User: The target is transcription elongation factor NusA from Methanopyri, or possibly one domain of it.

Target sequence: MILGGLKLELPICEVCAKTGLLCPGCEERLEQGEITETDVEVSKKLVELKEDHPSLEDVALLRTIDTGNLVVLVTKQGMAGKLIGKRGRISRALSDHLGKKVRVVEEVEDPKDVRQLRKLIQDLILPARLLSVNVVYEPDGERYKAVIHHRDRHRVPADTEELEKAVKELTGMEVEVTFG

Starting nanobody, numbered sequentially: QVQLQESGGGLVQAGGSLRLSCAASGRTSSTSVYGWFRQAPGKEREFVATINVDDGKTYYTDSVKGRFTISRDNAKNTVYLQMNSLKPDDTAVYYCAAYGKPDYSNLNKPRKTYWGQGTQVTVSS

Reply: All structures and binding changes here come from computational predictions rather than laboratory measurements.

User: How does the Y99R variant bind compared with the starting nanobody?

Reply: It is predicted to bind more tightly. In CDR3, Y99 packs against the target's L21 and L22 and hydrogen-bonds to its E37. Arginine keeps that packing and forms a salt bridge with E37, so its long, positively charged side chain probably suits a spot where hydrophobic and acidic residues meet. The binder's T113 also gains a hydrogen bond to target E27. This variant becomes the parent sequence.

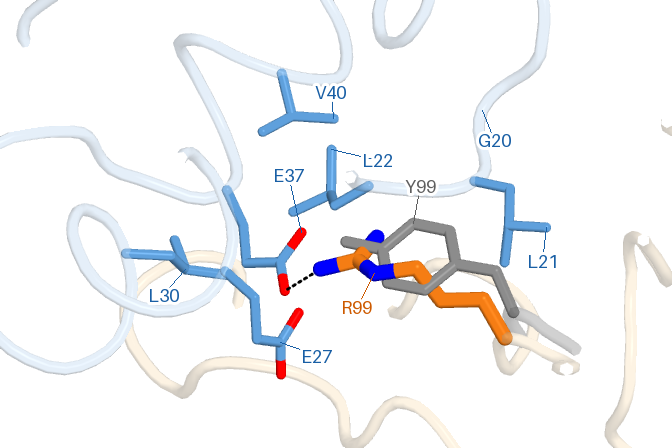
Y99R near target L21, L22 and E37, with the old side chain gray, the new one orange and target residues blue. Dashes in these pictures mark polar contacts in a single prediction; the text goes by what most predictions agree on, which may be fewer bonds.

User: Does G35L/L107R improve or worsen binding?

Reply: It greatly worsens predicted binding. In the parent, G35 in CDR1 just grazes target L21, while L107 in CDR3 rests against target E37 and T38. The variant has no reliable pose, and this pair alone cannot show which mutation is responsible.

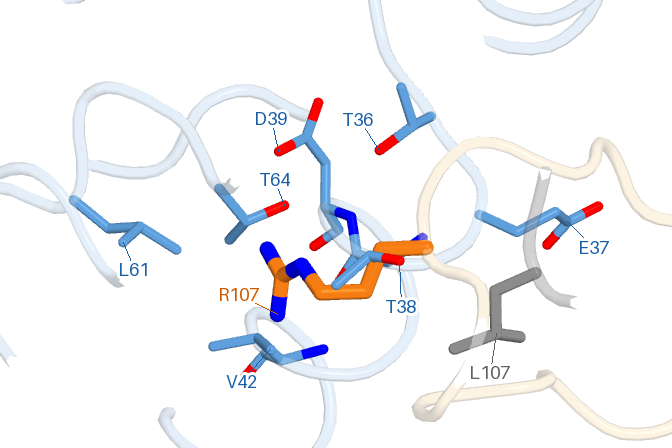
L107R, laid onto the parent's pose, near target E37, T38 and D39.

User: Is G35D helpful or harmful to the complex?

Reply: Very harmful, according to the prediction, with no dependable binding arrangement emerging. Aspartate adds bulk and charge where glycine has no side chain, and either could be unwelcome beside the target's hydrophobic L21.

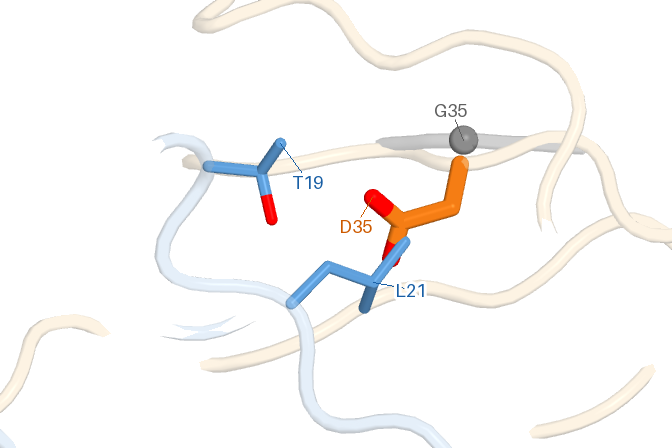
G35D, laid onto the parent's pose, near target T19 and L21.

User: Describe how N108S binds relative to the parent sequence.

Reply: It is expected to bind about as well. Neither asparagine nor serine at this CDR3 position makes lasting contact with the target, which fits a neutral swap. The parent keeps N108.

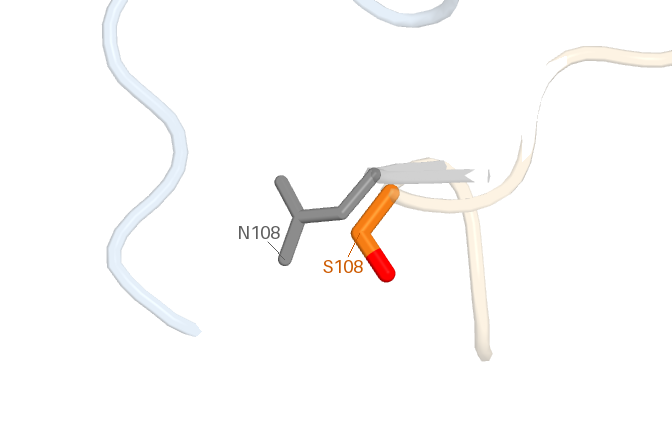
N108S, with no target residue close enough to draw.

User: Does L107R by itself improve or worsen binding?

Reply: It worsens predicted binding. Leucine's packing against target E37 and T38 gives way to a salt bridge with target D66, but the arginine also lies against the target's positively charged K100. The binder's Y104 loses its backbone hydrogen bond to that lysine too. Repulsion and lost contacts plausibly outweigh the new salt bridge, so L107 stays.

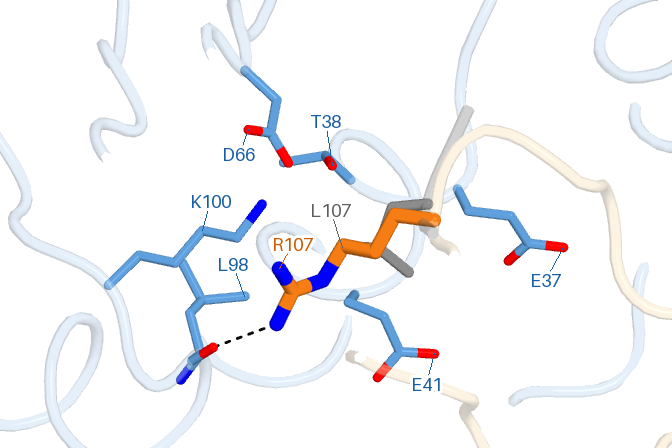
L107R near target E37, T38, D66 and K100.

User: Would Y104P/P110D help or harm the complex?

Reply: It is predicted to do serious harm. In the parent's CDR3, Y104 hydrogen-bonds to target E41 and H97, packs against both and L98, and reaches K100 through its backbone. Proline there only brushes L98 and K100. Meanwhile, P110 packs on target L30, whereas aspartate finds no steady partner. Both mutations remove contacts and may reshape the loop, so their effects cannot be separated.

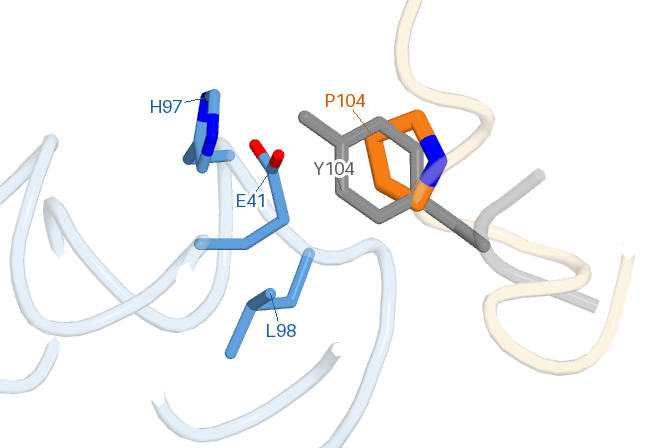
Y104P near target E41, H97 and L98.

User: How does A97F/Y104H compare with the parent?

Reply: It is modelled as binding far more weakly, with no trustworthy pose. The binder's small A97 sits against target L21, where phenylalanine may not fit. Histidine may also be unable to match tyrosine's contacts with target E41, H97 and L98. Either or both could contribute.

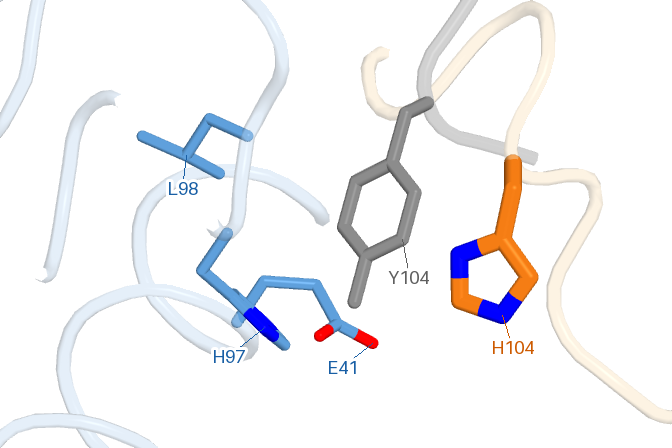
Y104H near target E41, H97 and L98.

User: Can you tell me whether G35Q improves or worsens binding to the target?

Reply: It worsens binding markedly in the prediction, which yields no convincing complex. Glutamine is uncharged, so aspartate's charge is unlikely to be the whole problem at this position. Limited room near target L21 could explain both results.

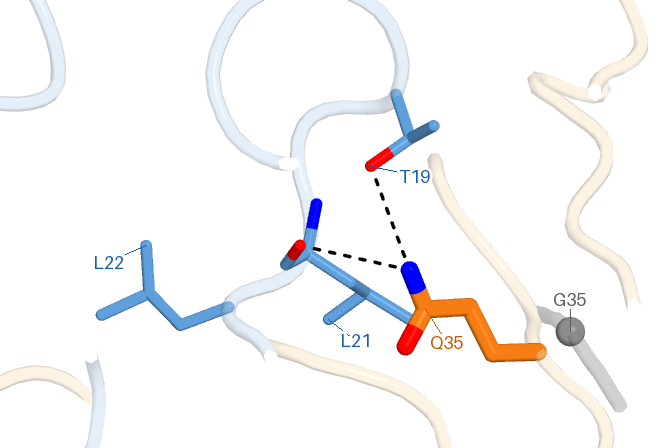
G35Q near target T19, L21 and L22.

User: Is T58L/Y104L harmful or helpful?

Reply: Helpful, by the prediction. L104 still packs against target E41 and H97, though it gives up tyrosine's hydrogen bonds and the contact with L98. Position 58 in CDR2 has no steady target contact before or after. Elsewhere, the binder's framework F47 trades target T19 for C16, L21 and C23, and its T50 loses contact with L21. That repacking may contribute, but this variant alone cannot assign credit to either mutation. Both join Y99R in the parent sequence.

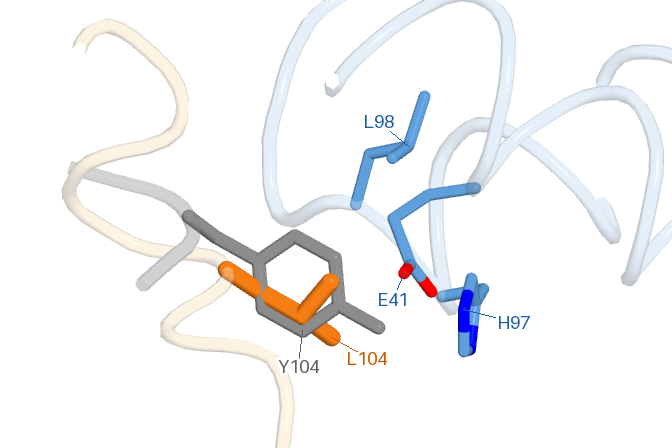
Y104L near target E41, H97 and L98.

User: Describe how the reversion L104Y binds compared with this new parent.

Reply: Its predicted binding is about the same. Tyrosine restores the hydrogen bonds to target E41, H97 and K100 and the packing on L98, while the binder's L107 loses a contact with E41. Those hydrogen bonds therefore seem to offer little net advantage over leucine's packing. The result also hints that T58L matters to the previous gain, although its contacts don't explain how. The parent keeps L104.

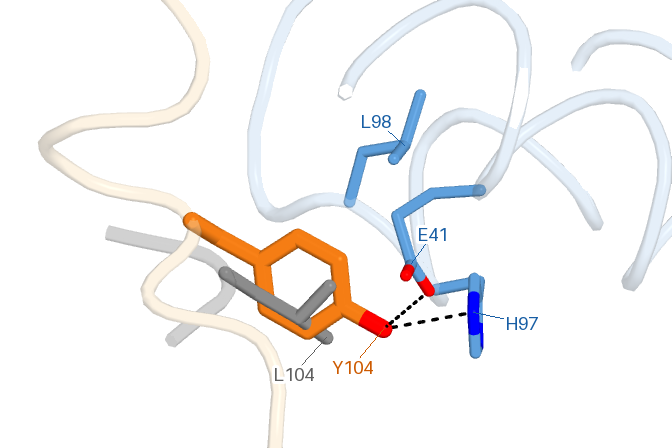
L104Y near target E41, H97 and L98.

User: Does G35N improve or worsen binding?

Reply: It sharply worsens predicted binding, and no reliable pose emerges. Glycine's light touch on target L21 understates its apparent importance. Aspartate, glutamine and asparagine each fare poorly alone, suggesting that the site lacks room, disfavors polar groups or needs glycine's backbone freedom.

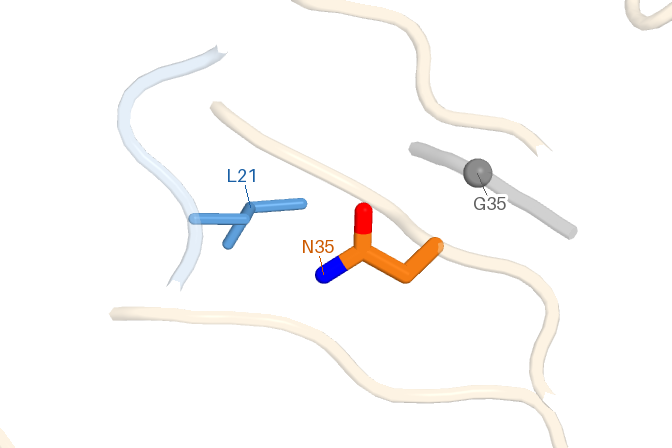
G35N near target L21.

User: Does Y34F help or harm the complex?

Reply: Neither; the prediction is roughly neutral. This CDR1 residue has only marginal contact with target L21, with or without its hydroxyl, so that group appears to contribute little. Y34 is retained.

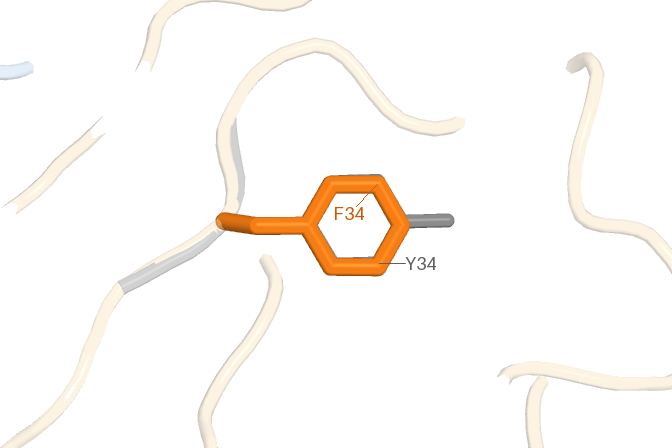
Y34F, with no target residue close enough to draw.

User: How does Y59T/L104H bind relative to the parent?

Reply: It is expected to bind more weakly. In CDR2, Y59 covers target V15, K18 and T19, and the smaller threonine loses V15. H104 gives up leucine's packing on target E41 but keeps H97, adds L98 and makes backbone-mediated hydrogen bonds with H97 and K100. The binder's F47 also leaves target C16, L21 and C23 for T19, while its T50 regains L21. Reduced packing may outweigh the new bonds, but neither mutation is tested alone.

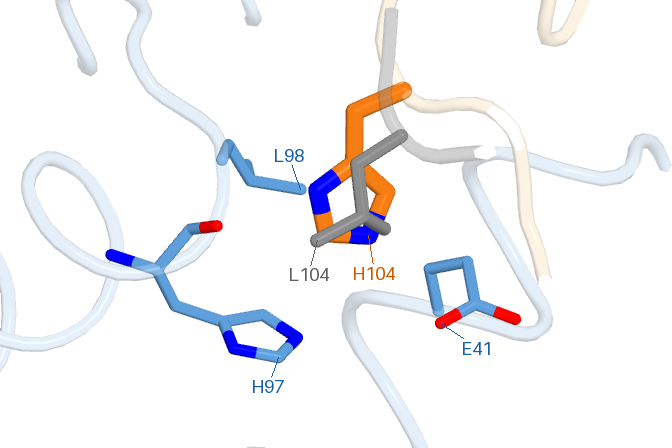
L104H near target E41, H97 and L98.

User: Can you tell me whether K57M/R99D improves or worsens binding?

Reply: It worsens predicted binding considerably. K57 in CDR2 only skims target E51, and methionine makes no steady contact. D99 keeps target L21 but loses L22 and the salt bridge with E37, and the binder's F47 again retreats from C16, L21 and C23. Replacing a positive charge with a negative one near E37 is a plausible cause, though K57M may share in the loss.

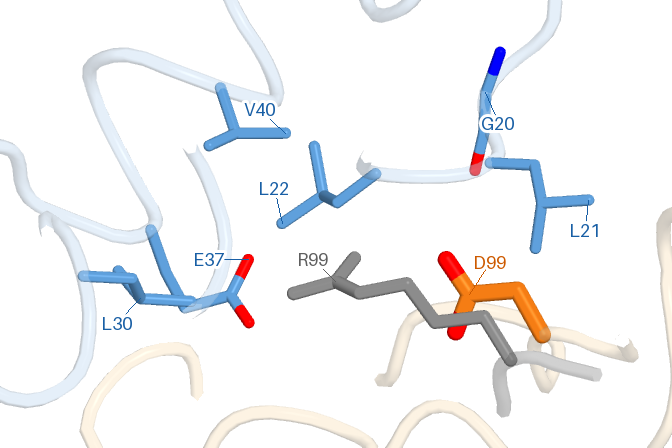
R99D near target L21, L22 and E37.

User: Is R99L/R111W harmful or helpful?

Reply: It is predicted to be very harmful, leaving no credible pose. In the parent, both CDR3 arginines form salt bridges with target E37. R111 also pairs with target E41 and hydrogen-bonds to E37 through its backbone, despite lying near the target's positive K44. Hydrophobic replacements cannot make those salt bridges, which may explain the loss, although their separate effects are unknown.

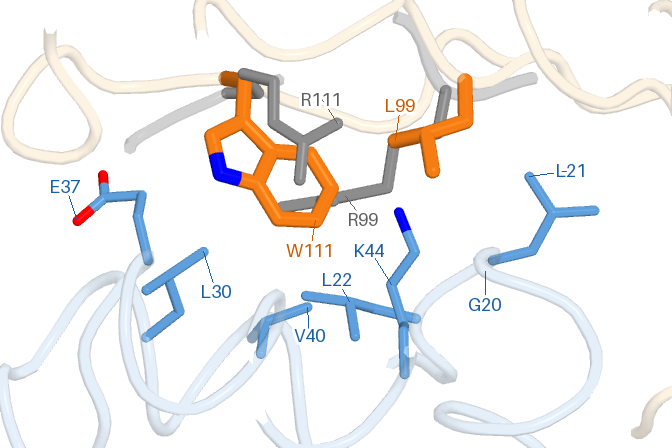
R99L/R111W near target L21, L22, E37 and K44.

User: Which design is best overall?

Reply: The T58L/Y99R/Y104L variant. It has a confidently modelled interface and is predicted to bind far better than the starting nanobody.

Final sequence: QVQLQESGGGLVQAGGSLRLSCAASGRTSSTSVYGWFRQAPGKEREFVATINVDDGKLYYTDSVKGRFTISRDNAKNTVYLQMNSLKPDDTAVYYCAARGKPDLSNLNKPRKTYWGQGTQVTVSS

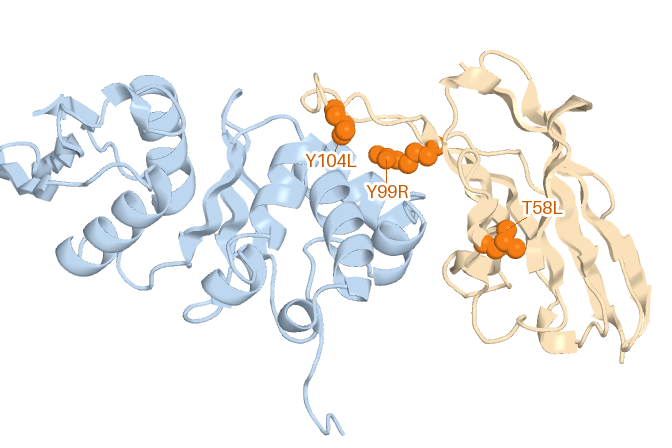
The whole final complex, with the target pale blue, the binder pale orange and side chains that differ from the start shown as orange spheres.

User: What does this target want from a binder?

Reply: The predictions favor hydrophobic packing around the target's L21 loop, paired with positive charge at its acidic E37 and E41. The binder's V33, F37, F47 and A97 surround L21, Y59 covers target V15, K18 and T19, and W115 packs on target P24 and hydrogen-bonds to E27. In CDR3, R99 and R111 supply the salt bridges, P110 meets target L30, and L107 packs beside the acidic residues. Leucine and tyrosine serve about equally at 104, and L58 is worth keeping despite its unexplained role.

The predictions argue most clearly against replacing the binder's G35 with the larger residues tried, and against arginine at 107, near target K100. Removing the CDR3 arginines, enlarging A97, shrinking Y59, or introducing P104, H104 or D110 also looks risky, though that evidence comes only from paired mutations.